# Side-chain changes at the interface of an antibody Fv with a KEOPS complex subunit

The target is a KEOPS complex subunit from Candidatus Bathyarchaeota.

Target sequence: MGKARFKATIRFEAKNFRVAKAIALSVTPDNLTAPKGLKVKTMAVGRMVVSTVECNKSFETFLSTINDLIVCLQATEKSLRVV

Starting design: VH: QVQLQQSGPGLVKPSGTLSLTCAVSGASINSENQLSWVRQSPGRGLEWIGGIFVDGTAYYSPSLKSRVTMSVDQPKNQFSLHLTSVTAADTAVYYCARESIRDEYWGQGTLVTVSS VL: DIQLTQSPSSLSVSVGDRVTITCRASQAIYKLLAWYQQKPGKAPKLLLYAVSIRLSGVPSRFSGSGSGTDFTLTISSLQPEDFATYYCQHEDDVYFFGGGTKVEIK

Backbone model:
């Protein structure tokens, strides 16, 4: 049974379920290539966007993956907004 | 393949309660789904009634929220609509829907007539 | 409350035509607008959500755009199965539908 050396969960509430869904689809595998030892999954649970990162590589790889994910999540959420 | 099957009476007396149930087959109801009811009539068009999640959290149309409740029976893979104090204005075709991350499936609709 | 006004209310077109349907919000809204297709006697079918995201299995000839108060659904080359009524829907805390646009054969 392989447990991840590093694991993080990012949660935030979206405006509604369709926003959460749009964010989850936009950051899912086509946008985040996952090499061996790295697993990124983003889901819509109710109105919550929930991303998990599991990493069996270096801590530096783990932190850079989290940063890239946060940038993607922010960019996607911002793109849905119009003043 | 996912199918939504609606059940409930098609005739309801004024001041009574409209009650409908939607049974889901081909997939489980889970925390990644929004379960909703929509109605359609010639005078009002399409009208979203509300949505509910498996944890019981529900969002209702402001015009209906004083009269509407929804519920989920996750063990039976079903969800339900109750609308109280009905009038002729509530005569419509009622649809259930299950929205997931990749798709959205609807029941085929139930005409509910409010009449004496 | 936000009102959605669709135009035109109906439109007569031929197979192969480019069709554009508009949805105007009474005030500026987030890019949280969906498009549904409905054929007589059938439930509505979701085509697009969040303005431009196509649901799985929706042909690429359907596209959506817009922001602020003005949103459009475009069918690049109408097919025989596309004759239907199209509804926009605003996605907020609760959902609101437009009045519909009927696309008919000329």

All structures and binding effects described here, however plausible, are computed predictions rather than measurements.

## CDR-L1 and the second CDR loops

Round 1 introduces LC Y30F/K31E (HC and LC mark the binder's heavy and light chains, each numbered sequentially; residues without a prefix are the target's). LC Y30 initially rests against K15 and R81, while LC K31 contacts L80 and V82 and forms a backbone-to-backbone hydrogen bond with L80. Computed binding goes down sharply. The variant cannot be placed reliably on the target, and this round alone cannot separate the two changes.

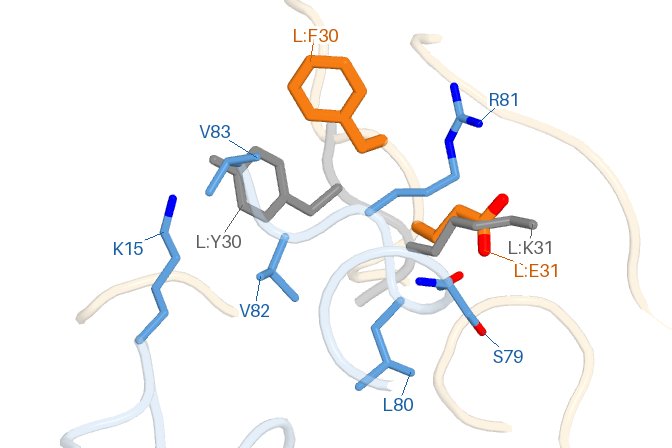
LC Y30F/K31E near target K15 and S79 to V83, with old side chains in gray, new ones in orange and target residues in blue. In every panel, a dashed line is a polar contact in that particular model; the description keeps to bonds found in a majority of the models.

Round 2 combines HC Y59F/LC L55V. The tyrosine lies against R47, and the leucine only grazes K21. Predicted binding is essentially unchanged, so the starting design remains the current lead. HC F59 still meets R47 and LC V55 has no lasting contact, suggesting that neither the hydroxyl nor the longer aliphatic chain contributes much.

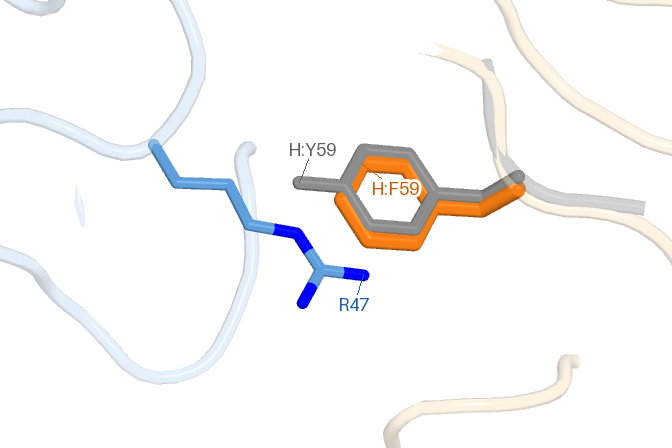
HC Y59F beside target R47.

Round 3 makes LC Y30F alone, removing the hydroxyl from the ring that touches K15 and R81. The variant is comparable by the score and is not retained. LC F30 lies against R81 and V83. The loss in round 1 therefore probably stems from LC K31E, alone or in combination.

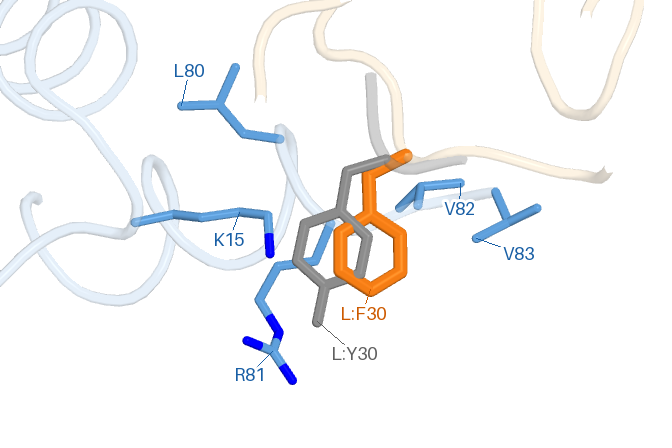
LC Y30F with target K15 and L80 to V83.

## Around the helix bearing R18 and K21

Round 4 reverses a charge with LC E91R. The glutamate lies against R18, forms a salt bridge with it and makes a backbone hydrogen bond to N16. The change is predicted to destabilize the complex severely. No dependable arrangement emerges, plausibly because a long, positive side chain both crowds and repels R18.

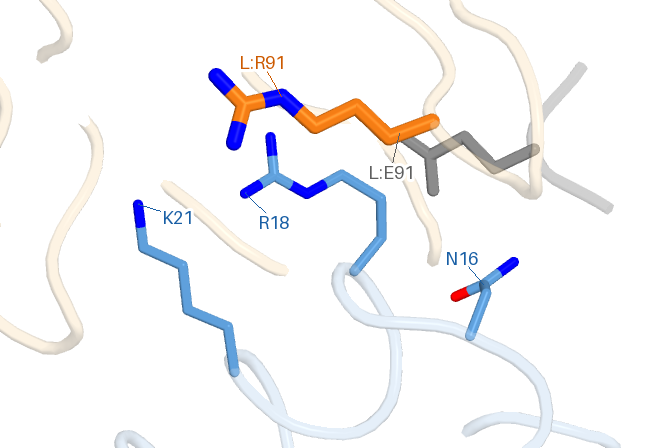
LC E91R near target N16, R18 and K21.

In round 5, LC Y49L replaces a framework tyrosine that spans R18, K21, A22 and L25. The variant is predicted to bind more tightly and becomes the current lead. LC L49 touches only K21 and A22, but HC I101 trades L25 for K21 and A44, and LC L32 reaches L80. In this setting, the smaller residue may help indirectly by letting other side chains settle differently.

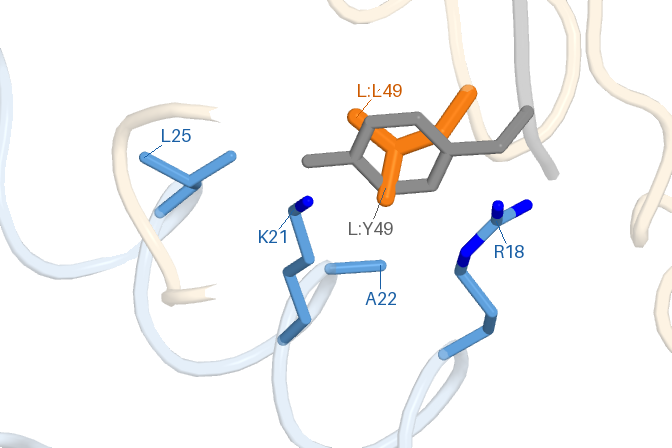
LC Y49L along target R18, K21, A22 and L25.

Round 6 applies LC A50I/D92Q. The alanine lies at the edge of contact with A22 and L80, and the aspartate sits against K15 in a salt bridge. The pair is predicted to bind much worse. LC I50 meets A22, but LC Q92 merely brushes K15 and N16, and HC E99 loses close packing with R18 and K21. Either the missing charge pair or the added bulk could be responsible.

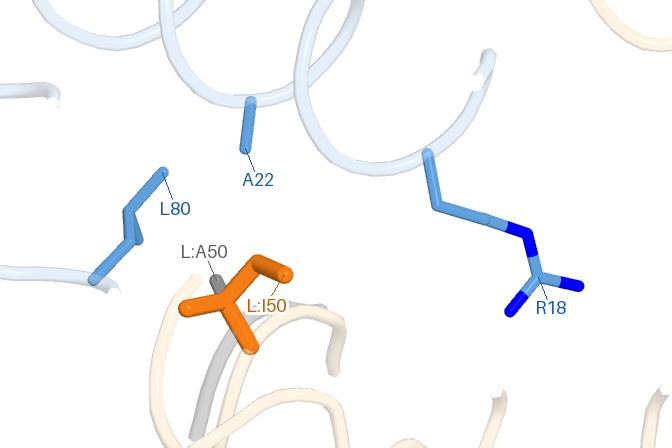
LC A50I with target R18, A22 and L80.

Round 7, HC E99W, replaces a glutamate that contacts F17, R18 and K21 and forms salt bridges with the latter two. Computed binding goes down steeply, and the variant has no reliably modelled position. A large, neutral indole probably fits poorly here and cannot offset the target's positive charges.

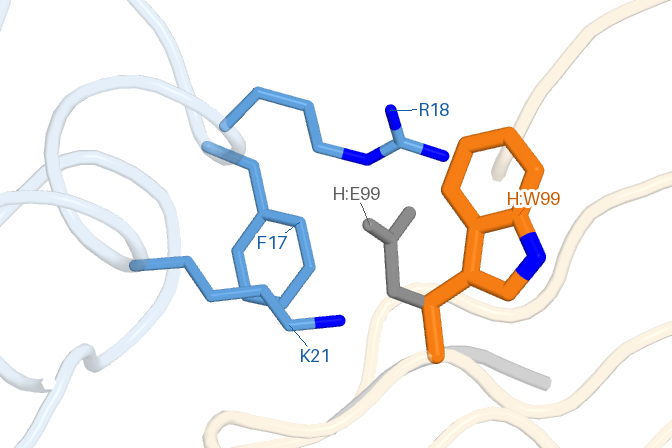
HC E99W beside target F17, R18 and K21.

## The C-terminus and the loop at G46

Round 8 makes LC K31Y, at the lysine that touches L80 and V82 and bonds to the L80 backbone. The variant is predicted to bind more weakly. LC Y31 rests on S79 and L80, without the hydrogen bond or the V82 contact. Since tyrosine offers the same backbone groups, its ring presumably shifts the loop. Lysine's charge may also suit the nearby C-terminus, consistent with round 1.

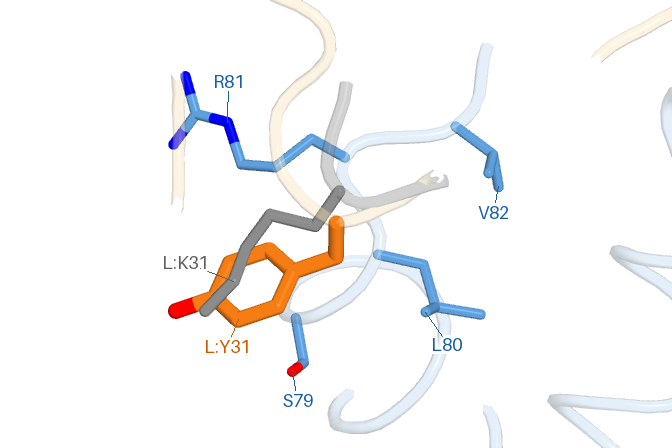
LC K31Y against target S79 to V82.

Round 9 introduces HC S31N/F53V. In the current lead, the serine skims A44, V45 and G46, while the phenylalanine covers F17 and G46. The result is far inferior by the score. HC N31 makes firmer contact with V45, but HC V53 leaves F17 and scarcely reaches G46. Lost aromatic packing is a likely cause, although neither change is tested alone.

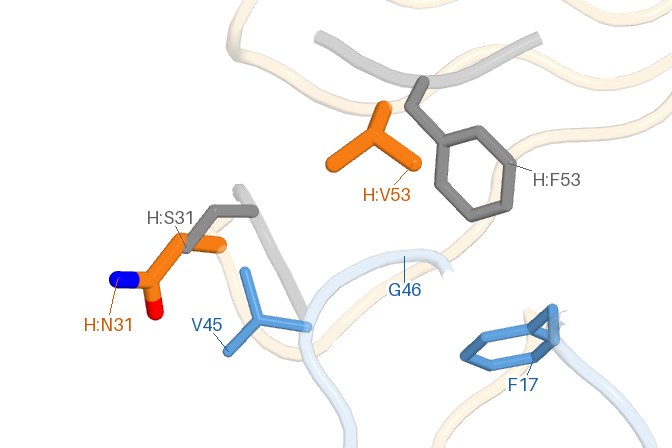
HC S31N/F53V near target F17, V45 and G46.

## CDR-H3 and the light chain along the helix

Round 10 brings together HC I101V/LC E91G. The isoleucine contacts K21, A24 and A44, and the glutamate has its salt bridge to R18 and backbone hydrogen bond to N16. The pair is predicted to stabilize the complex and joins LC Y49L in the current lead.

HC V101 now sits among A24, L25, M43 and A44. LC G91 hardly meets R18, which also loses its salt bridge to HC E99 but gains packing and a backbone hydrogen bond with LC L32. Meanwhile, HC E104 pairs with K21. The smaller residues may permit a closer fit, though neither can be credited separately. Because the glutamate is dispensable here, round 4 more likely reflects the arrival of arginine than the loss of an acid.

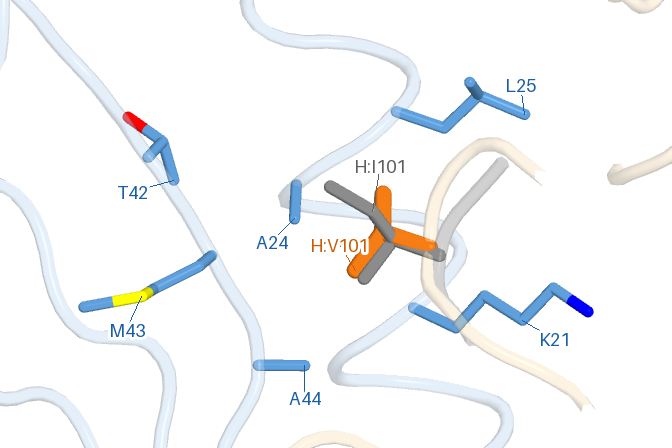
HC I101V among target K21, A24, L25 and T42 to A44.

Round 11 adds lysines through HC S31K/LC L49K. The serine lightly touches A44 to G46, and the leucine by now spans R18, K21, A22 and L25. The variant is predicted to bind far more weakly. HC K31 meets V45, but LC K49 keeps only a glancing contact with L25. HC S100 loses its hydrogen bond to K21, and HC V101 leaves M43 and A44. A positive charge probably suits this partly hydrophobic, partly basic helix face poorly, although the HC change may contribute.

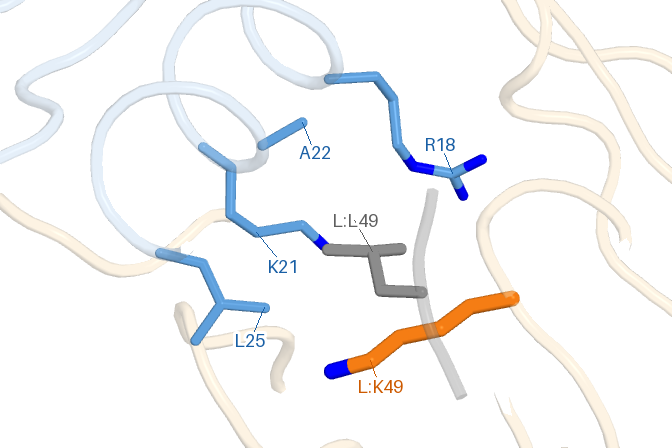
LC L49K facing target R18, K21, A22 and L25.

In round 12, LC L32V shortens a residue that touches R18, V19 and L80 and makes a backbone hydrogen bond to R18. Computed binding stays about level, and the current lead stands. Valine keeps the same packing partners without the hydrogen bond, while HC E99 regains its salt bridge to R18. These shifts may roughly cancel.

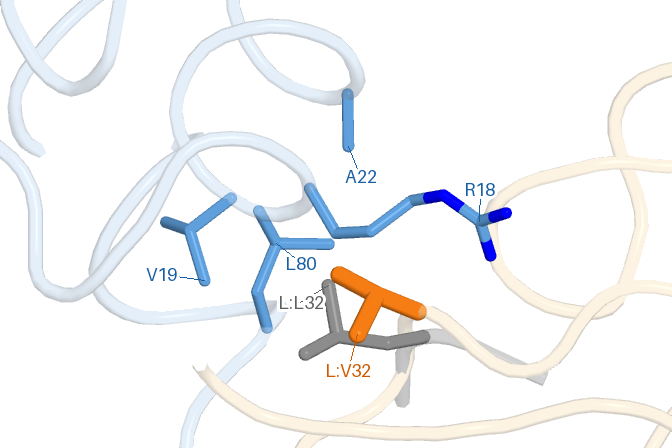
LC L32V with target R18, V19, A22 and L80.

Round 13 makes HC S100N, where the serine forms a backbone hydrogen bond to K21. The variant is predicted to bind about equally well and is not carried forward. Asparagine preserves the bond, as expected of an interaction that depends little on the side chain.

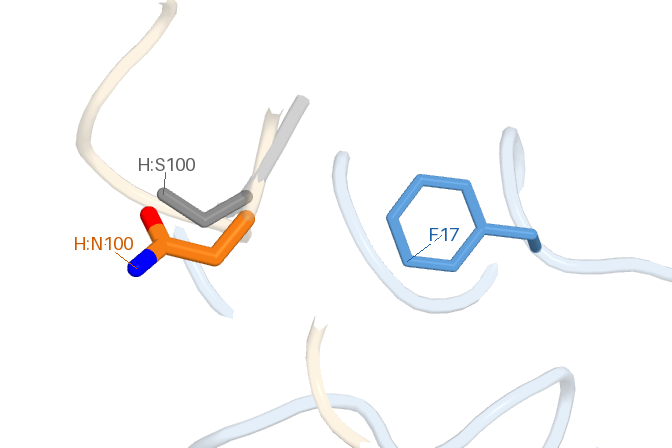
HC S100N near target F17.

Round 14, LC L49Y, returns tyrosine to the position where leucine contacts R18, K21, A22 and L25. Computed binding goes up, and this variant becomes the current lead. The ring keeps all these partners, while HC E99 gains packing with K21 and LC Y30 with L80. The preference is the reverse of round 5, and only HC I101V/LC E91G has been adopted in between. That pair may have repositioned the helix so that the broader ring fits better.

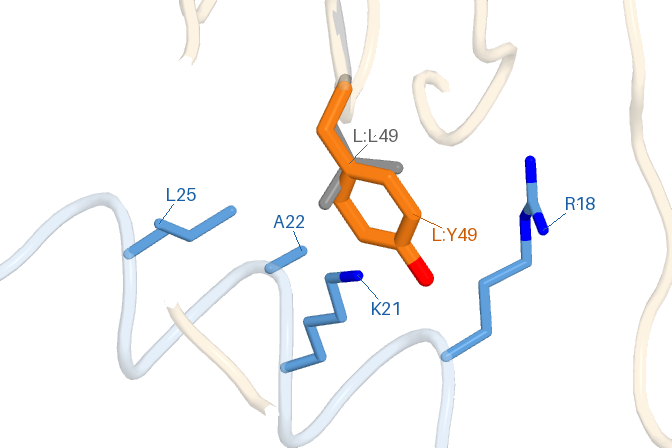
LC L49Y along target R18, K21, A22 and L25.

Round 15 introduces LC L32K, replacing the leucine that bonds to R18 and nestles against R18, V19 and L80. The change is predicted to destabilize the complex greatly. LC K32 loses those contacts and lies close to the similarly charged K15, while neighbouring LC K31 loses its L80 hydrogen bond and V82 contact. Given that valine is tolerated, the site appears to need a nonpolar side chain more than an exact size.

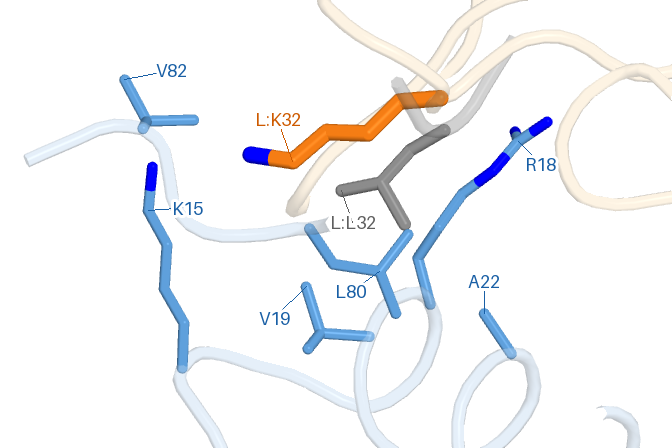
LC L32K amid target K15, R18, V19 and L80.

## The interface as a whole

The best design is that of round 14, which is predicted to bind far better than the start and has a confidently modelled interface. With LC Y49 restored, it differs only by HC I101V/LC E91G.

Final design: VH: QVQLQQSGPGLVKPSGTLSLTCAVSGASINSENQLSWVRQSPGRGLEWIGGIFVDGTAYYSPSLKSRVTMSVDQPKNQFSLHLTSVTAADTAVYYCARESVRDEYWGQGTLVTVSS VL: DIQLTQSPSSLSVSVGDRVTITCRASQAIYKLLAWYQQKPGKAPKLLLYAVSIRLSGVPSRFSGSGSGTDFTLTISSLQPEDFATYYCQHGDDVYFFGGGTKVEIK

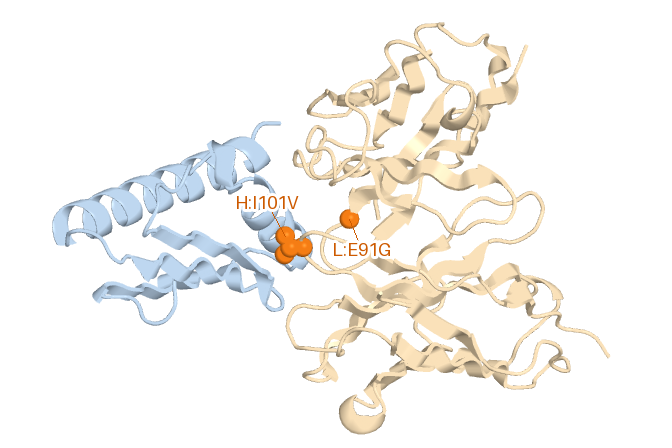
The final complex, with the target in pale blue, the binder in pale orange and the changes HC I101V/LC E91G as orange spheres.

The predictions favor a binder that covers the helix from F17 to L25 with hydrophobic side chains: an aliphatic residue at LC 32, tyrosine or leucine at LC 49 depending on its surroundings, and probably an aromatic ring at HC 53. Valine at HC 101 and glycine at LC 91 are favored as a pair, and with them tyrosine is preferred at LC 49. Acidic residues complement the target's lysines, with HC E99 and HC E104 facing K21 and LC D92 facing K15, while LC K31 holds the C-terminal segment through the L80 backbone.

Conservative changes at LC 30, LC 55, HC 59 and HC 100 make little computed difference. The predictions disfavor positive charge at LC 32, LC 91 and probably LC 49, tryptophan at HC 99, and tyrosine or probably glutamate at LC 31.